# Side-chain swaps in a minibinder against a Defence against restriction A protein

The target is Defence against restriction A N-terminal domain-containing protein.

Target sequence: MSNPKTYVLLSFDELNEKGLAKLKKAIATSGFEVAKITAAGAARKKDGVLTKTFSLTGMDEQVMTVQVNDSGDISGLKLNGKNVPFTHVTTIPDLGRQLAALFKKGSTAFQKALARKMARAAASKDDSPQPKRGVKSSVQMLAEVRQQRDAYKAGIEETQKKADQLTRDADTAQKNADSLQTELNQEQAITRQLKEQIAQLEEAA

Starting minibinder sequence: NFPKDYKLALRQGEDLLVAKFRVYQAFKILVVKGGESFKKRKRLEKSFKRNVKDFNRADAKLEKTINQLEEEIEEEEAENS

Predicted structure:
């Protein structure tokens, strides 16, 4: 025999960016960055119960689809189109922790699937004849692997240069802001001194 | 049929590509969210550097496997001479 529910986990009528802001923050606190919340559409009937579905899109492009019943409880969960099990929780921080863990767990498989898709797309755009599988020499196979590796390394080096420049520019901007704040504090101190001097002169008159 | 080291090299190549995409995604997050605060930017910079380190480890594994395969090919050619 189940106990009556004593709290509402999610607001069924506010499954949108505003109503899910605490959840997005809880997921971020647990180490996963959500890029977008897709608000729930119209309610639908499932097994005699009204449900709504909203989506969370990660910065890594993973998609979590969350089904919520009219009591505010999660009734279904999909990660990247696949049903995933979940443990019922009673607080937003615990929900955020669980969803962040599921996103992190799915990251490697999702990235491998994406990499295979992009590799197939690149191969289909190549207008060179494709060599028959199994007729490449060992030397030819290794040369292709080295060429791919060299391209990846070049891309990483360029990205590191951009990140280093971004970091340098941001550090410089921070130092300039600190200097301006110091200057403002000095001007405010001078203004206070002048006000005191004026008040003293007015009092003497 | 390829020796098992060729299968290892192909698997390590896939791992390297995954590591590359993770570096790019960490860079994207740093660009998009790094301006929110100094503390958040420093956390995202650390995450980016960790992903680059993971890429370099995956690269070193692939390089070792490639070098071993090249040595095996050279040994087979010497034995057949």
């Amino acid at each position: 025999m189940s106990n009556p529910k004593t709290y509402v986990l999610l607001s069924f009528d506010e499954l949108n960016e505003k109503g899910l802001a605490k959840l997005k923050k809880a997921i971020a606190t647990s180490g996963f960055e959500v890029a977008k919340i897709t608000a729930a559409g119209a309610a639908r009937k499932k097994d005699g119960v009204l449900t709504k579905t909203f989506s969370l899109t990660g910065m890594d492009e993973q998609v979590m689809t969350v089904q919520v019943n009219d009591s505010g409880d999660i009734s279904g969960l999909k990660l990247n189109g696949k049903n995933v099990p979940f443990t019922h929780v009673t607080t937003i921080p615990d929900l955020g922790r669980q969803l962040a863990a599921l996103f992190k767990k799915g990251s490697t498989a999702f990235q491998k699937a994406l990499a295979r898709k992009m590799a197939r797309a690149a191969a289909s755009k190549d207008d060179s004849p494709q060599p028959k599988r199994g007729v490449k020499s060992s030397v030819q196979m290794l040369a292709e692997v080295r060429q791919q590796r060299d391209a990846y390394k070049a891309g990483i080096e360029e990205t590191q240069k951009k990140a280093d420049q971004l970091t340098r520019d941001a550090d410089t901007a921070q130092k300039n802001a600190d200097s301006l704040q110091t200057e403002l504090n000095q001007e405010q101190a001078i203004t206070r001194q002048l006000k005191e001097q004026i008040a003293q002169l007015e009092e003497a008159a | 049929n390829f020796p098992k080291d060729y299968k290892l090299a192909l698997r390590q190549g896939e791992d390297l590509l995954v590591a590359k995409f993770r570096v790019y995604q960490a860079f994207k997050i740093l660009v998009v969210k790094g301006g929110e605060s100094f503390k958040k930017r420093k956390r995202l910079e650390k995450s980016f550097k960790r992903n680059v380190k993971d890429f370099n480890r995956a690269d070193a594994k692939l390089e070792k496997t490639i070098n071993q395969l090249e040595e095996e090919i050279e040994e087979e050619e010497a034995e057949n001479s």

All structures and binding effects described here are computed predictions, and none has been measured.

1. Swapping Arg41 to Met, in the binder's second helix, decreases predicted affinity. The arginine lies against target Ala170 and forms a salt bridge with target Asp171. Methionine still meets Ala170 and also reaches target Leu166, but it has no charge to offer the aspartate. The lost bridge is a plausible cause, although contacts shift elsewhere too: binder Tyr6, for example, loses its hydrogen bond to target Ser138. The starting design remains the current lead.

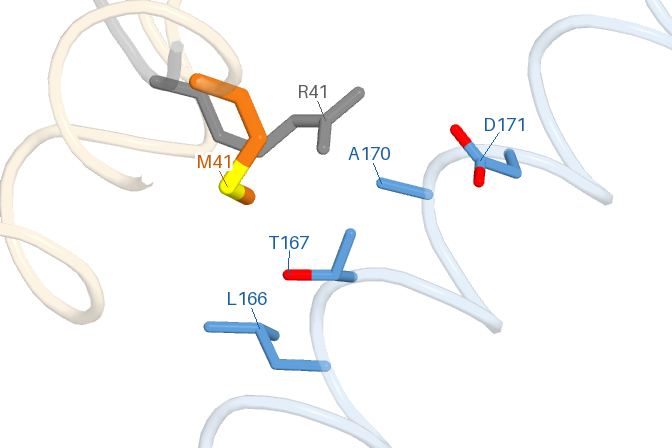
Binder Arg41 to Met, with the old side chain in gray, the new one in orange, and target Leu166, Ala170 and Asp171 in blue. Each close-up shows one of several predicted models, with close polar atoms joined by dashes; only those that persist from model to model count as bonds in the text.

2. One turn along the same helix, Glu45 to Arg leaves predicted affinity about the same. The glutamate rests against target Thr167 and hydrogen-bonds to it, whereas arginine keeps the contact without the bond. Since even a reversal of charge makes little difference, neither that bond nor the negative charge appears essential. The swap is not kept.

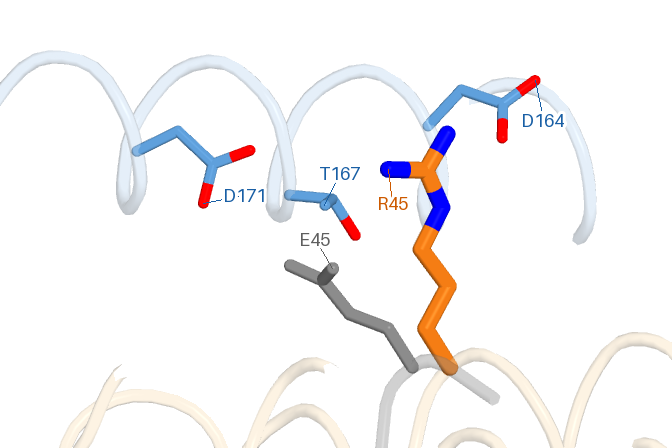
Binder Glu45 to Arg, shown with target Asp164, Thr167 and Asp171.

3. With Phe21 to Ile, in the first helix, the design is about as likely to bind, by the model. The phenylalanine ring sits against target Ala115 and Met118, while the smaller isoleucine only grazes target Gln111 and Ala115. Elsewhere, binder Lys40 gains a salt bridge to target Glu33, which may offset the looser packing. The current lead is unchanged.

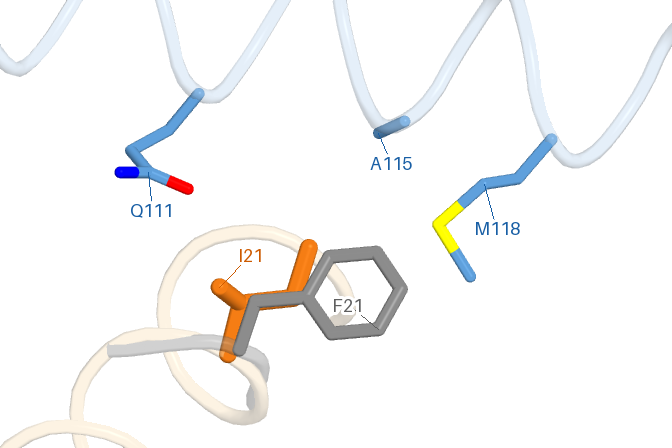
Binder Phe21 to Ile, shown with target Gln111, Ala115 and Met118.

4. Phe55 to Gln, in the second helix, is predicted to impair binding severely. The ring fits against target Tyr152, Lys153 and Ile156, where an aromatic ring, a lysine's carbon chain and a branched aliphatic group offer a largely nonpolar surface. Glutamine's polar amide is probably a poor match for it. The model cannot place this variant on the target reliably, so its contacts are unknown, and Phe55 stays.

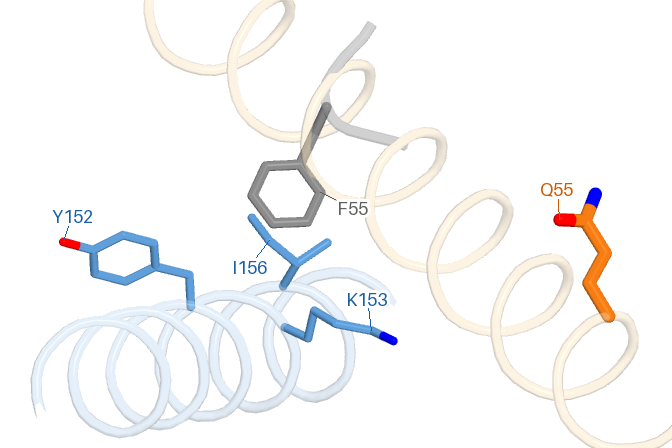
Binder Phe55 to Gln, with the variant laid onto the earlier design's pose beside target Tyr152, Lys153 and Ile156.

5. Changing Glu14 to Leu, in the first helix, has little effect on predicted binding. Glutamate touches target Lys112 and pairs with the positive charge of target Arg116. Leucine instead leans on target Ala115 and Arg116. Nonpolar packing seems to make up for the salt bridge without surpassing it, and the current lead keeps Glu14.

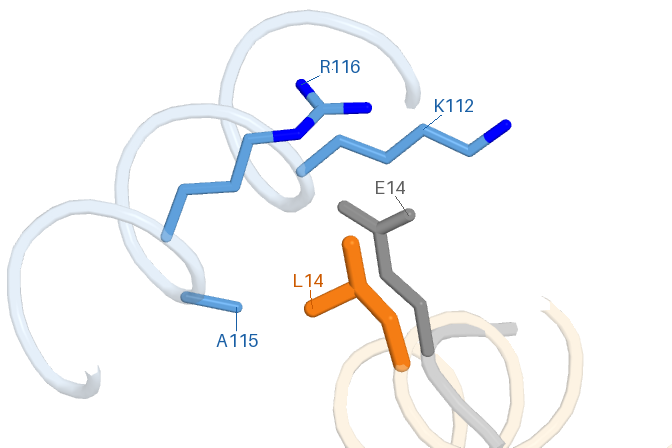
Binder Glu14 to Leu, shown with target Lys112, Ala115 and Arg116.

6. The swap of Lys42 to Asn, in the second helix, makes the design less likely to bind, by the model. Lysine forms a salt bridge with target Asp171, but the short, neutral asparagine finds no lasting partner. The bridge between binder Arg43 and target Glu33 also disappears. Taken with step 1, this suggests that Asp171 is best met by long, positively charged side chains. Lys42 is retained.

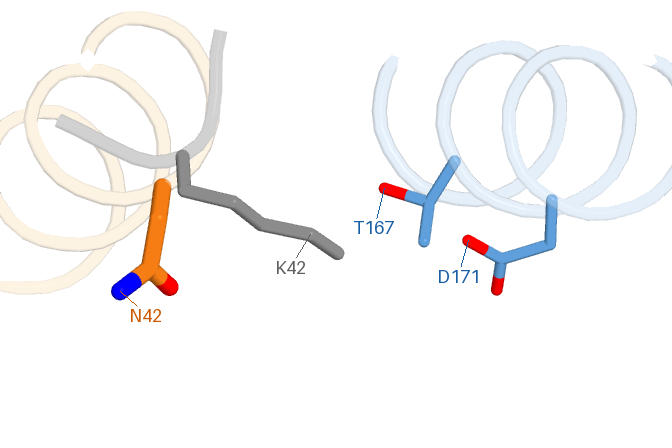
Binder Lys42 to Asn, shown with target Thr167 and Asp171.

7. Farther along the second helix, Ile66 to Leu leaves predicted affinity essentially level. Both side chains nestle against target Val145 and Arg146. The two residues are hydrophobic isomers that differ in where they branch, and this patch apparently accepts either shape. The swap is not carried forward.

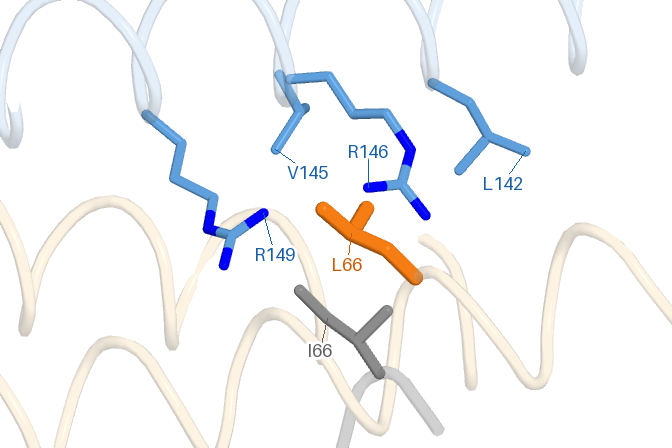
Binder Ile66 to Leu, shown with target Leu142, Val145, Arg146 and Arg149.

8. Swapping Leu16 to Trp, in the first helix, sharply decreases predicted affinity. Leucine is seated against target Arg149 and Tyr152. No dependable bound arrangement emerges for the tryptophan variant, so any explanation rests on the old contacts. The large, rigid indole may simply not fit where leucine does. The current lead stands.

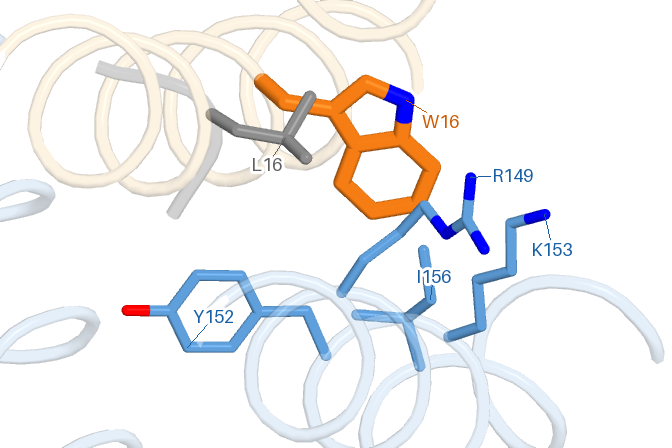
Binder Leu16 to Trp, shown with target Arg149, Tyr152, Lys153 and Ile156.

9. At the same position, Leu16 to Tyr makes the design far less likely to bind, by the model. Again the variant's placement is too uncertain to show what replaces leucine's contacts with target Arg149 and Tyr152. Tyrosine is smaller than tryptophan but still longer and stiffer than leucine, so both steps point to a site that suits a compact aliphatic group. Leu16 stays.

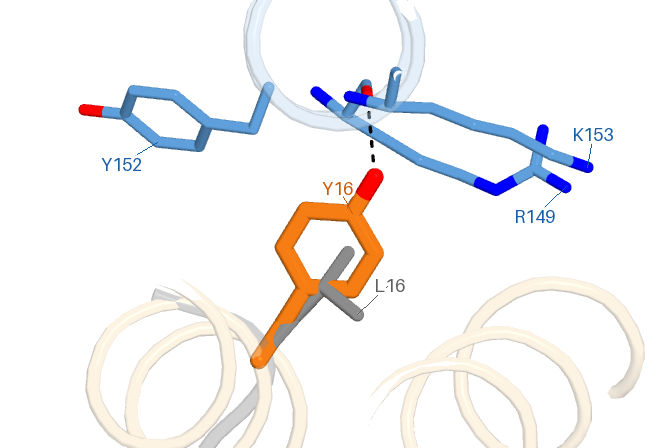
Binder Leu16 to Tyr, shown with target Arg149, Tyr152 and Lys153.

10. Ile73 to Pro, toward the end of the second helix, is predicted neither to improve nor to impair binding appreciably. Isoleucine touches target Ser138 and Val139, whereas proline makes no persistent contact. Binder Tyr6 also loses its hydrogen bond to Ser138, and binder Ile66 parts from target Val145. Proline usually disrupts helices, so its tolerance suggests that this edge of the interface contributes little. The swap is set aside.

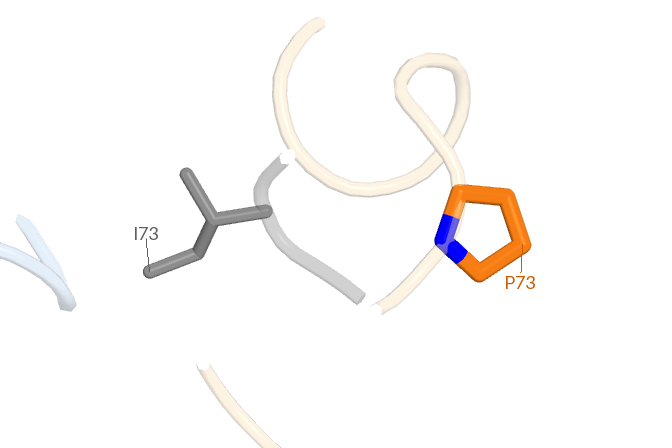
Binder Ile73 to Pro, with the old binder laid onto the new pose and no target residue near enough to be drawn.

11. Back in the first helix, Glu14 to Ile hardly alters predicted affinity. Like leucine in step 5, isoleucine gives up the contact with target Lys112 and the salt bridge to target Arg116, and packs against Arg116 and target Ala115. Meanwhile, binder Lys40 replaces binder Arg43 as the partner of target Glu33. Position 14 seems equally content with charge pairing or nonpolar contact, and Glu14 remains.

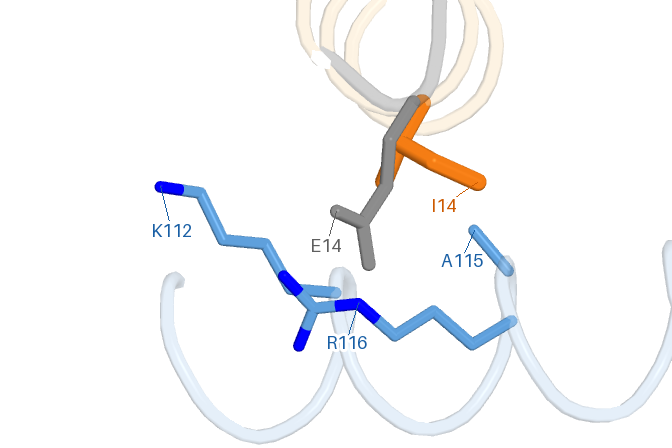
Binder Glu14 to Ile, shown with target Lys112, Ala115 and Arg116.

12. Swapping Gln25 to Leu, in the first helix, increases predicted affinity. Glutamine lies against target Asp60 and hydrogen-bonds to that residue's backbone and to target Gln111. Leucine forgoes these bonds, stays against Asp60 and adds contact with target Met59. Interface hydrogen bonds must repay the cost of taking polar groups out of water, so covering the hydrophobic methionine may be the better bargain. The contacts around target Glu33 rearrange too, but they do so in the same way in step 11 without benefit. This variant becomes the current lead.

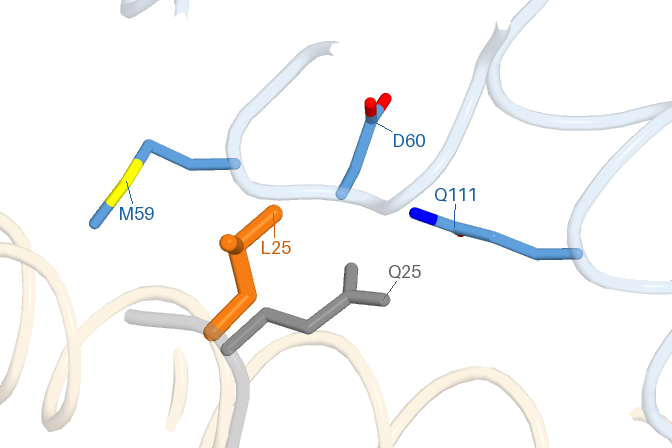
Binder Gln25 to Leu, shown with target Met59, Asp60 and Gln111.

13. Phe21 to Ile, now made one helical turn from Leu25, is predicted to improve binding. In this background phenylalanine contacts target Leu114, Ala115 and Met118, and isoleucine holds on to all of them. Binder Lys33 also gains a hydrogen bond to the backbone of target Val34. In step 3 the same swap is neutral and isoleucine scarcely reaches the target, so Leu25 may seat the helix in a way that suits the smaller side chain. A swap's value can depend on its neighbors. The current lead now carries Ile21 and Leu25.

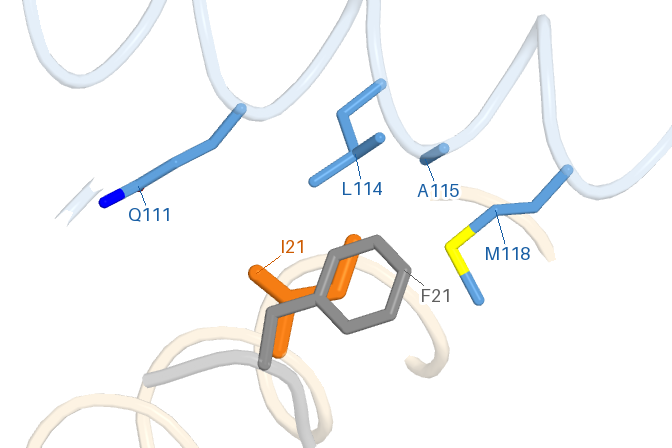
Binder Phe21 to Ile, shown with target Gln111, Leu114, Ala115 and Met118.

14. With Phe55 to Asp, in the second helix, predicted affinity decreases steeply. The ring that covers target Tyr152, Lys153 and Ile156 is gone, and the model settles on no trustworthy complex. Aspartate could in principle pair with Lys153, but it is short and costly to bury. Because neutral glutamine also fares badly in step 4, the loss of hydrophobic bulk is the likelier shared cause. The swap is dropped.

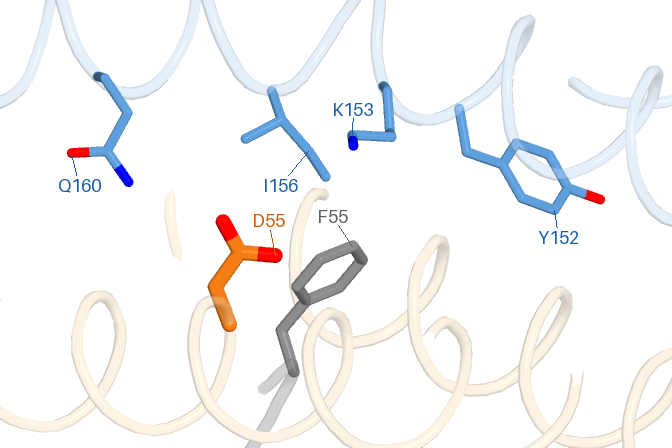
Binder Phe55 to Asp, shown with target Tyr152, Lys153, Ile156 and Gln160.

15. Changing Tyr24 to Glu, in the first helix, makes the design more likely to bind, by the model. Tyrosine lies across target Gly155 and Thr159, while glutamate merely brushes Thr159, and binder Lys33 loses its hydrogen bond to target Val34. These contacts do not explain the gain. Glutamate generally favors helices and tolerates exposure to water, which might contribute. The swap joins the current lead.

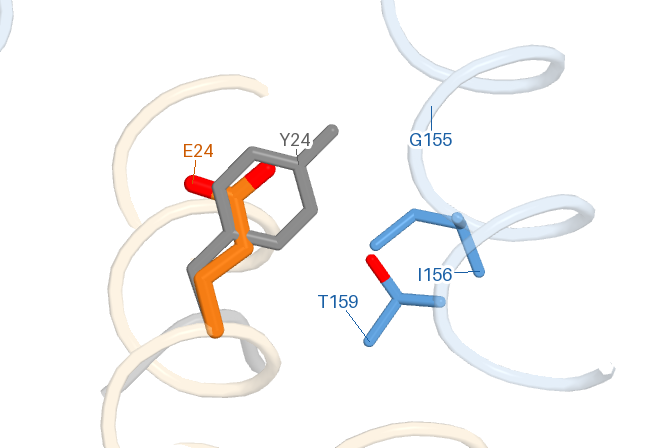
Binder Tyr24 to Glu, shown with target Gly155, Ile156 and Thr159.

The best design of the series combines Phe21 to Ile, Tyr24 to Glu and Gln25 to Leu. Its predicted affinity is far higher than that of the start, and its interface is modelled with confidence.

Final minibinder sequence: NFPKDYKLALRQGEDLLVAKIRVELAFKILVVKGGESFKKRKRLEKSFKRNVKDFNRADAKLEKTINQLEEEIEEEEAENS

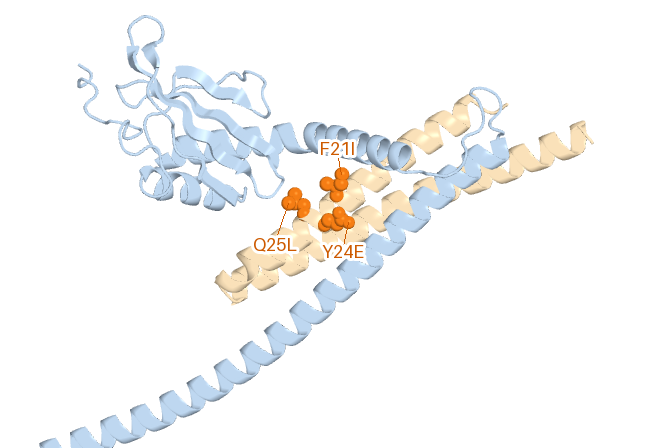
The whole final complex, with the target in pale blue, the binder in pale orange, and the side chains that differ from the start as orange spheres.

Against this target, the predictions favor well-fitted hydrophobic side chains supported by specific charge pairs. The most sensitive binder positions tested both meet target Tyr152: position 55 is best served by phenylalanine and position 16 by leucine. Leucine is also favored at binder position 25, against target Met59, and in its company so is isoleucine at 21, against target Leu114, Ala115 and Met118. Binder positions 41 and 42 do best with positive side chains that reach target Asp171, and position 24 with glutamate rather than tyrosine.

Binder positions 14, 45, 66 and 73 tolerate the swaps tried. In the modelled complex, binder Phe27 and Phe48 also cover target Thr159 and Ala163, and binder Asp59, Glu63 and Glu70 pair with the basic stretch of target Arg146, Arg149 and Lys153, although no step tests their importance. The predictions argue against polar or acidic replacements at binder position 55, bulky aromatic rings at 16, and removing the positive charge at 41 or 42.